Biochemist: The target is glutaredoxin-1 from Neocopepoda: MTNKDKSYVEGQIKSKKVFVISKTYCPFATKAKDVLKKYDISPENIEILEIDGSEFCEEIQDYMKSLTGARTVPRVFIGGECIGGGSETESLHKSKKLEPMLKNVGAI

The starting minibinder is: QSLLERIDEYENKDINDPTYPEDLHDLFDSMRRKLKKGNASEEEKERFEKIFIEYTELILKAPKEDELAYNGFKKLIEELKKLLFENQ

Modelled complex:
Amino acid sequence: MTNKDKSYVEGQIKSKKVFVISKTYCPFATKAKDVLKKYDISPENIEILEIDGSEFCEEIQDYMKSLTGARTVPRVFIGGECIGGGSETESLHKSKKLEPMLKNVGAI
Amino acid sequence: QSLLERIDEYENKDINDPTYPEDLHDLFDSMRRKLKKGNASEEEKERFEKIFIEYTELILKAPKEDELAYNGFKKLIEELKKLLFENQ
């Protein structure tokens, strides 16, 4: 991954209230996005990067492993902190912990 | 980490590990993408593209009791490994 691609991803993690690394065909990523849709997050507060069309897809995933400990999509960031993937996102939703997290960072 | 190392890790992964389906899908996707960039025939590329789609659909429907399906995909990973690295 070039410095520009790394800087872009780092910038989105730091600047977006919700940021998701995703692939359009990944069922786990779809689950995370469906969970997030339940919260009426304003479009300016969420950015979803679909990496499956990028020639840097594998490099972005390698960077995610170094940053978060896992390379799989989705990687879900709230307020700059990785909360995990689809299962973790769904678990937080079902335990009613996701809404306070989103409110705390001003995403909702 | 190299794709071969990731294949070895997957082959030794506990099927009951909660990350097993995600890691398998990720591994298959990486191998499929490598096949598409290589010198395999268009027929072979299309075959594994179709298998990847079928696996993705299975994951969407798979409860925990689909262990036999996951073992079936382990055999497909072995086949894809040979195609990518052992020159059949």
């Amino acid at each position: 991954m070039t410095n520009k691609d790394k800087s872009y991803v780092e910038g989105q993690i730091k600047s977006k209230k919700v940021f998701v690394i995703s692939k359009t065909y990944c069922p786990f990523a779809t689950k995370a996005k469906d969970v997030l849709k339940k919260y009426d997050i304003s479009p300016e507060n969420i950015e979803i990067l679909e990496i499956d069309g990028s020639e840097f897809c594998e490099e972005i995933q390698d960077y995610m492993k170094s940053l978060t400990g896992a390379r799989t999509v989705p990687r879900v960031f709230i307020g700059g902190e990785c909360i995990g993937g689809g299962s973790e996102t769904e678990s937080l939703h079902k335990s009613k912990k996701l809404e306070p997290m989103l409110k705390n960072v001003g995403a909702i | 980490q190299s794709l071969l190392e990731r294949i070895d890790e997957y082959e030794n992964k506990d099927i009951n590990d909660p990350t097993y389906p995600e890691d398998l899908h990720d591994l298959f996707d990486s191998m499929r993408r490598k096949l598409k960039k290589g010198n395999a025939s268009e027929e072979e590329k299309e075959r594994f593209e179709k298998i990847f789609i079928e696996y993705t659909e299975l994951i969407l429907k798979a409860p925990k009791e689909d262990e036999l399906a996951y073992n079936g995909f382990k055999k497909l990973i072995e086949e894809l490994k040979k195609l990518l690295f052992e020159n059949q």

Structural biologist: Every structure and binding outcome here is a prediction, with no measured affinity behind it.

Biochemist: Is binding to the target enhanced by E44I?

Structural biologist: No, predicted binding is diminished. This helix 3 position makes no lasting contact with the target as glutamate or isoleucine, so the contacts don't explain the loss.

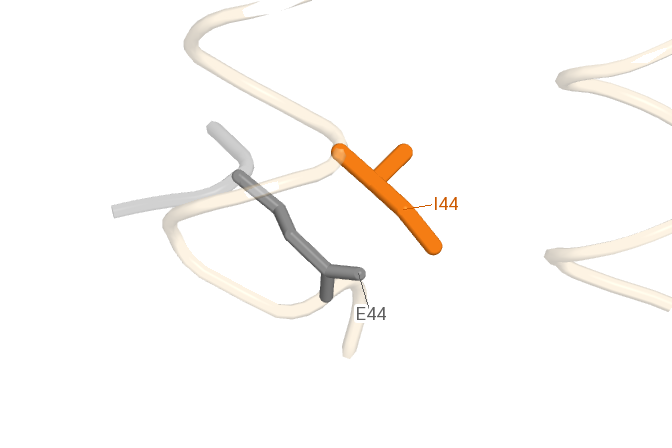
The E44I site, with no target residue near enough to draw; close-ups show old side chains in gray, new ones in orange and target residues in blue. Dashes in these pictures mark polar contacts in a single prediction; only those that persist from model to model count as bonds in the text.

Biochemist: Does the K45L design still hold onto the target as well as before?

Structural biologist: No, it is predicted to hold on less well. Neither side chain engages the target. Trading a charge for a hydrophobic group might suit helix 3 poorly, but that is conjecture.

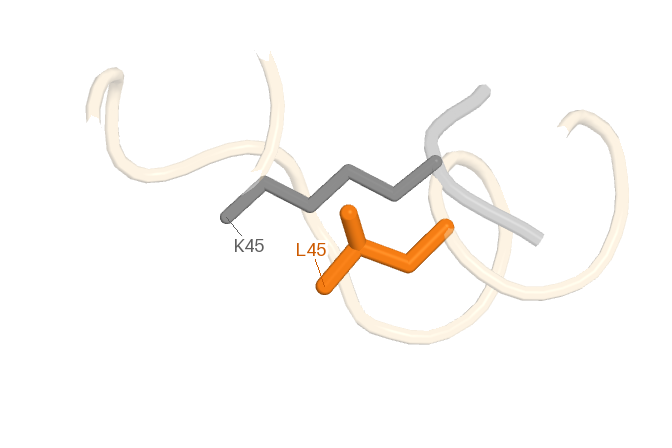
The K45L site, with no target residue close enough to show.

Biochemist: Is a design with S30Y and L76I going to bind worse?

Structural biologist: Yes, far worse in the model. On helix 2, Ser30 hydrogen-bonds to the target's Glu58, whereas tyrosine rests against it. The binder's Arg6 loses its salt bridge to Glu58, while its Arg33 gains one. Position 76, in helix 4, stays off the interface, and the two changes can't be separated here.

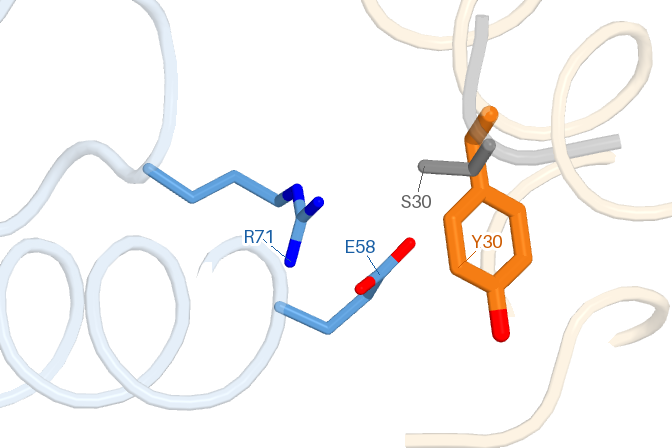
S30Y beside the target's Glu58 and Arg71.

Biochemist: With G72A and K81E, is binding better, worse or the same as the template's?

Structural biologist: Worse, as computed. Neither helix 4 position contacts the target, yet the binder's Arg6 and Ser30 both lose their bonds to the target's Glu58, suggesting an indirect shift.

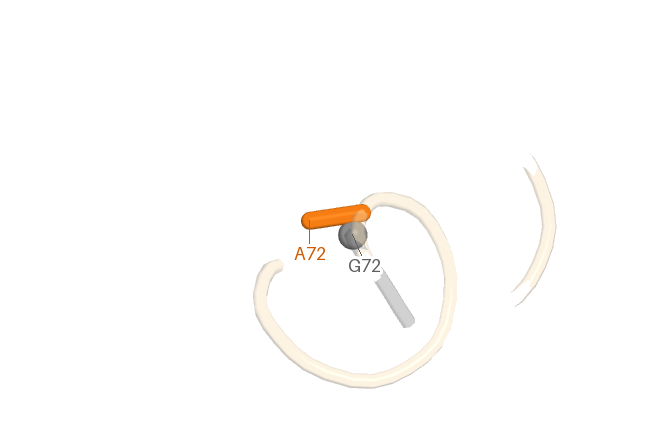
The G72A site, with no target residue within drawing range.

Biochemist: Briefly: R47K and binding?

Structural biologist: No real predicted effect. The change keeps a positive charge at a helix 3 position away from the interface. The starting design remains the template.

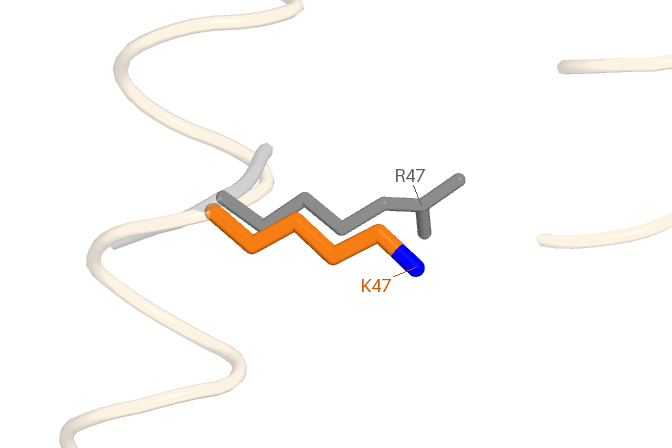
The R47K site, with no target residue nearby.

Biochemist: With L58P and P63L, is binding tightened or loosened?

Structural biologist: Tightened, by the look of the prediction, and this becomes the template. Neither helix 3 position contacts the target, but proline disrupts helices, so relocating one may reshape the binder. Its Glu22 gains a hydrogen bond to the backbone of the target's Ser87, and its Arg32 settles against the target's Tyr25. Meanwhile, the binder's Phe52 and Thr56 leave the target's Tyr25 and Pro27, respectively.

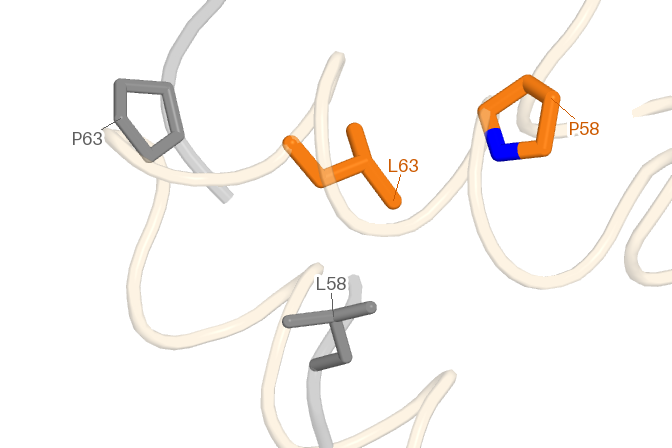
L58P and P63L, with the old binder laid onto the new pose and no target residue near enough to draw.

Biochemist: Is binding enhanced by P18N, E22Q, D23T and L68S together?

Structural biologist: No, modelled binding is diminished. On helix 2, Gln22 keeps glutamate's contact with the target's Phe28 but loses its hydrogen bonds to the backbone of Gly86 and Ser87. On helix 4, Leu68 lies against the target's Pro27, Thr30 and Lys31, while little serine only grazes Pro27. Either loss could matter. Binder positions 18 and 23 have marginal contacts at most.

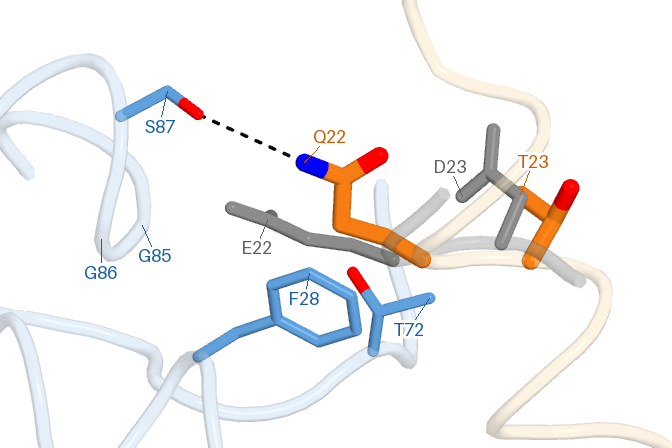
E22Q and D23T with the target's Phe28, Thr72, Gly85, Gly86 and Ser87.

Biochemist: With S30Y alone, does the design hold on as well as the template?

Structural biologist: No, it is predicted to hold on much less well. A ring contact again replaces the hydrogen bond to the target's Glu58, and the binder's Asp26 stops nestling against the target's Arg71. This template seems to accommodate the larger side chain poorly.

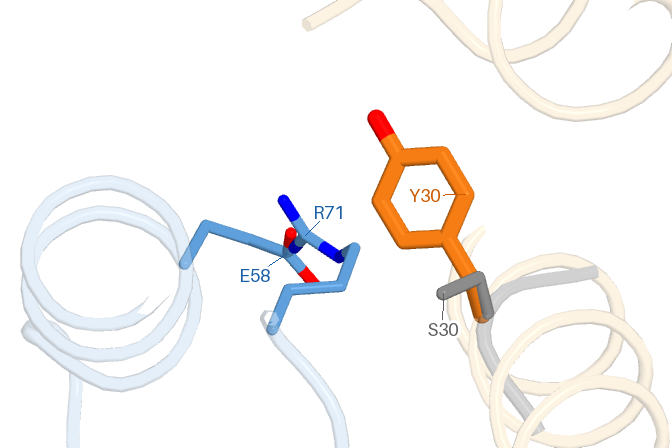
S30Y with the target's Glu58 and Arg71.

Biochemist: Is a design with L68F and A69G going to bind worse?

Structural biologist: Yes, worse in the prediction. Phe68 keeps leucine's contacts with the target's Pro27 and Thr30 but misses Lys31. Gly69 lacks the methyl group that alanine sets against the target's Phe28, and glycine may also loosen helix 4. Either change could be responsible.

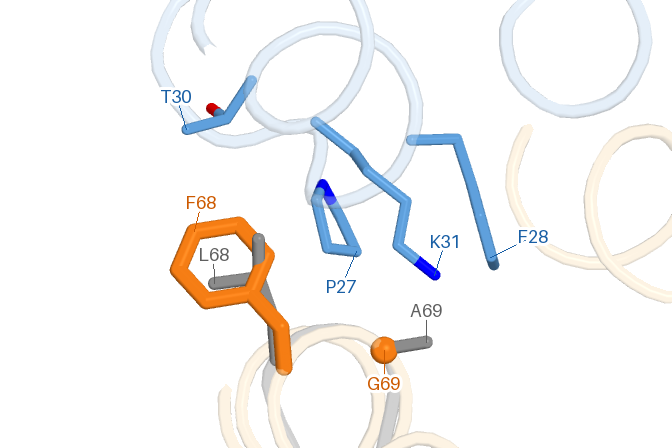
L68F and A69G with the target's Pro27, Phe28, Thr30 and Lys31.

Biochemist: Do Q1E, P21I, E22Y and D23Y make binding better, worse or the same?

Structural biologist: Worse, the model says. Glu1 turns a hydrogen bond with the target's Lys65 into a salt bridge, and the binder's Tyr23 leans on the target's Thr72. However, Ile21 loses proline's contact with the target's Phe28, as does the binder's Phe73. Tyr22 hydrogen-bonds to the target's Ser87 but gives up glutamate's backbone bonds. The losses plausibly outweigh the gains.

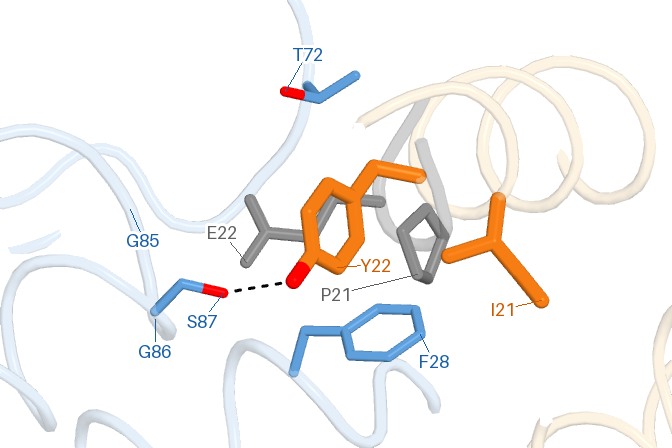
E22Y and P21I with the target's Phe28, Thr72, Gly85, Gly86 and Ser87.

Biochemist: Briefly: H25F and binding?

Structural biologist: It improves predicted binding, and the template now includes it. From helix 2, both rings sit against the target's Tyr25, Cys26, Pro27 and Phe28. That patch is largely nonpolar, so phenylalanine probably suits it better than the more polar histidine.

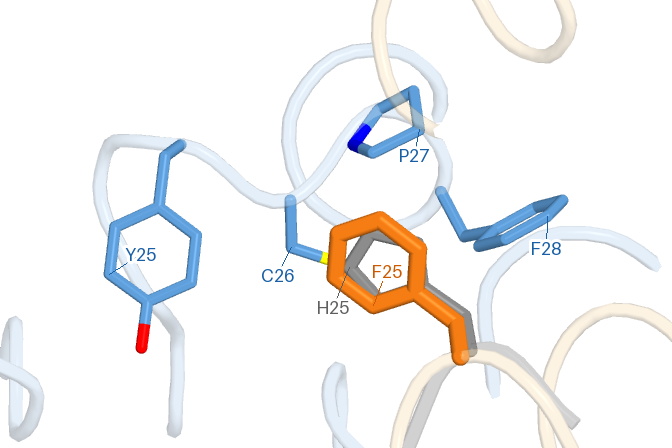
H25F against the target's Tyr25, Cys26, Pro27 and Phe28.

Biochemist: With Q1M, D29S, R32L and L68W, is binding tightened or loosened?

Structural biologist: Greatly loosened, going by the model. On helix 2, Asp29 forms a salt bridge with the target's Lys23, and both Asp29 and Arg32 hydrogen-bond to the target's Tyr25. Serine and leucine lose all those bonds. Trp68 keeps only the target's Thr30 among leucine's partners, and the binder's first residue stays peripheral. No single change can be blamed.

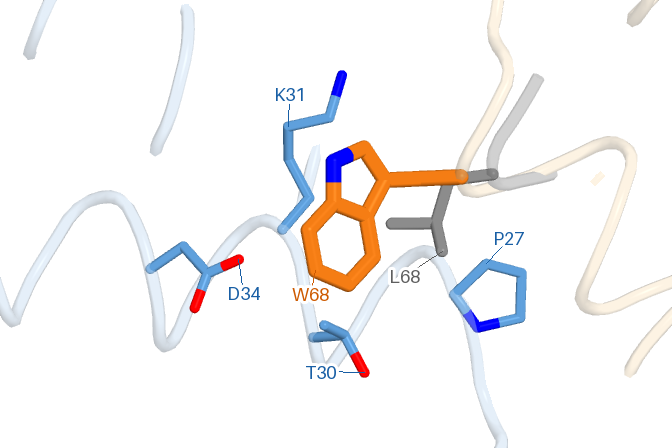
L68W with the target's Pro27, Thr30, Lys31 and Asp34.

Biochemist: Is binding enhanced by P21K with L63P?

Structural biologist: No, it is sharply diminished in the prediction. Lys21 still meets the target's Phe28, and position 63 still has no direct contact. But the binder's Asp66 loses its salt bridge to the target's Lys31, and its Leu68 leaves the target's Pro27 and Thr30. Restoring proline may displace that stretch of the binder.

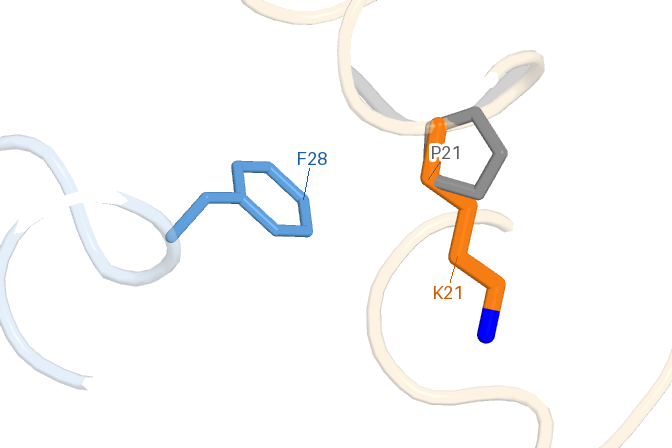
P21K beside the target's Phe28.

Biochemist: Does the E65N design hold on as well as before?

Structural biologist: Yes, about as well, by prediction. Neither side chain at this loop position engages the target. The template keeps glutamate.

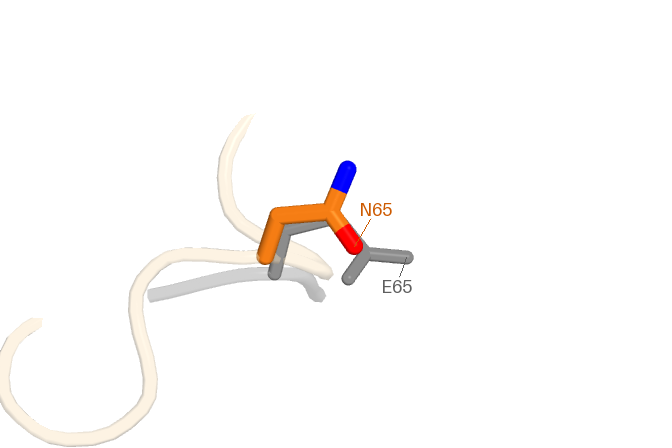
The E65N site, with no target residue close enough to draw.

Biochemist: Is a design with K36E, I53E, Y55F and L63D going to bind worse?

Structural biologist: Yes, computed binding is far worse. None of these positions in helices 2 and 3 contacts the target, yet the binder's Asp66 and Leu68 lose the same contacts as in the L63P design. Both designs remove Leu63, hinting that it supports that region, though neither isolates it.

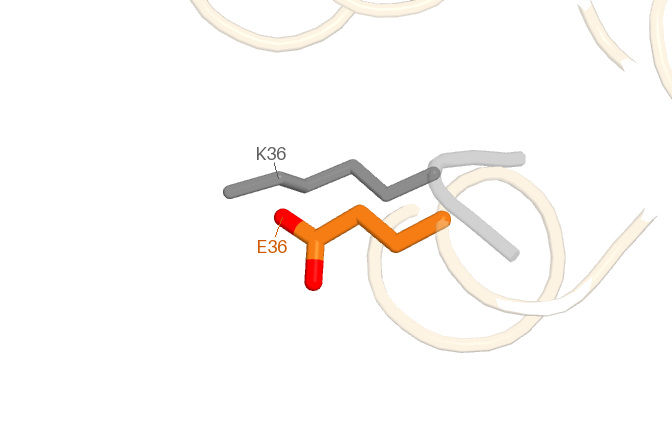
The K36E site, with no target residue in range.

Biochemist: Is D23Q better, worse or the same for binding?

Structural biologist: About the same, as modelled. Aspartate and glutamine both just brush the target's Thr72, so little seems to depend on this charge. The template is unchanged.

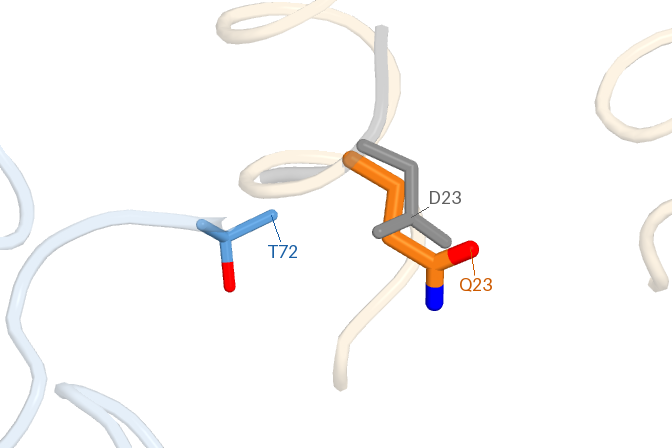
D23Q near the target's Thr72.

Biochemist: Briefly: D23Q plus D29R, and binding?

Structural biologist: They severely impair predicted binding. Since D23Q alone is neutral, D29R is the likely cause. Arginine puts a positive charge beside the target's Lys23, where aspartate forms a salt bridge, and loses the hydrogen bond to the target's Tyr25. The binder's Phe25 also slips off that tyrosine.

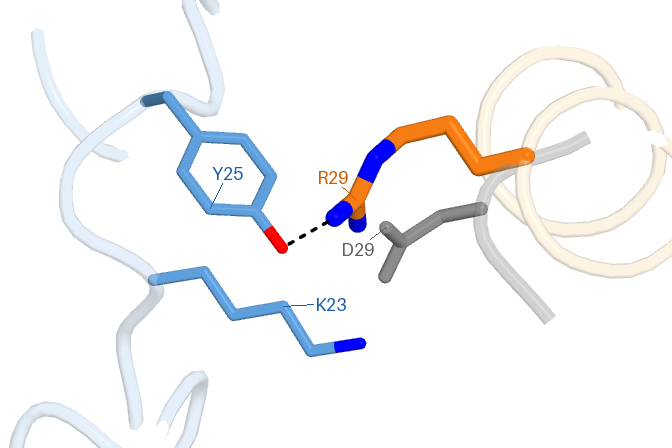
D29R with the target's Lys23 and Tyr25.

Biochemist: With Y10M, S30Y, I51F and L76I, is binding tightened or loosened?

Structural biologist: Tightened, according to the model, and these changes enter the template. Tyr30 rests against the target's Glu58, giving up serine's hydrogen bonds to Glu58 and Arg71. The other positions, in helices 1, 3 and 4, make no target contact. S30Y fares badly on earlier templates, even with L76I, so its effect seems to depend on context. Met10, Phe51 or the inherited Phe25 might help the binder accommodate it, but the contacts don't settle that.

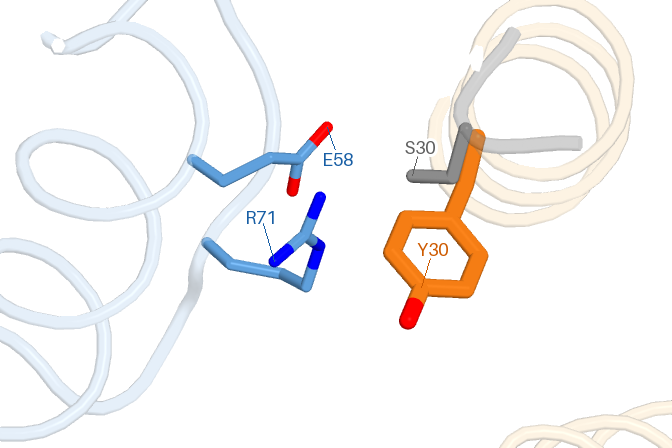
S30Y next to the target's Glu58 and Arg71.

Biochemist: Is binding enhanced by D26A, Y30L, R33K and L68R?

Structural biologist: No, predicted binding is greatly diminished, and the model can't place the binder reliably, so the new contacts are unknown. In the template, Asp26 bonds to the target's Gln61 and Arg71, which alanine's side chain cannot do. Arg33 bonds to the target's Glu58 and the backbone of Asp52. The design also replaces Tyr30 and Leu68, so several contact points are disturbed at once.

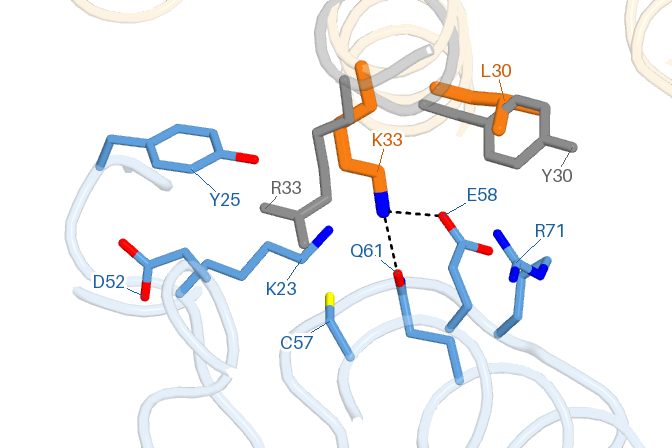
R33K and Y30L with the target's Lys23, Tyr25, Asp52, Cys57, Glu58, Gln61 and Arg71.

Biochemist: Which design is best overall?

Structural biologist: The one carrying Y10M, H25F, S30Y, I51F, L58P, P63L and L76I. It is predicted to bind far better than the start, with a confidently modelled interface: QSLLERIDEMENKDINDPTYPEDLFDLFDYMRRKLKKGNASEEEKERFEKFFIEYTEPILKALKEDELAYNGFKKIIEELKKLLFENQ

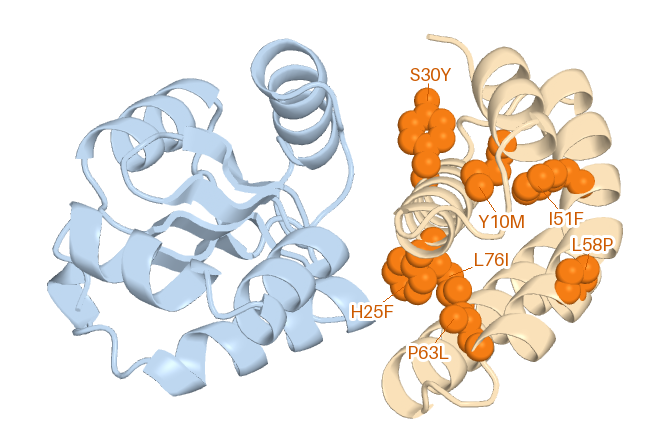
The final complex, with the target pale blue, the binder pale orange and side chains that differ from the start as orange spheres.

Biochemist: What does this target want from a binder?

Structural biologist: The predictions favor a nonpolar center surrounded by matched polar groups, mostly supplied by helix 2. The binder's Phe25 covers the target's Tyr25 through Phe28, while its Pro21, Ala69 and Phe73 gather around Phe28. Leucine at binder position 68 fits the target's Pro27, Thr30 and Lys31, and every design replacing it fares worse, though always alongside other changes.

Around that center, the predictions favor acidic binder residues: Asp29 for the target's Lys23 and Tyr25, Asp26 for Gln61 and Arg71, Asp66 for Lys31, and Glu22 for the backbone of Gly86 and Ser87. The binder's Arg32 supplies a hydrogen bond to the target's Tyr25, and its Arg33 pairs with the target's Glu58.

They disfavor a positive charge at binder position 29, tyrosine at 30 without a suitable background and, less certainly, losing Leu63. Even positions that never touch the target can shift predicted binding either way.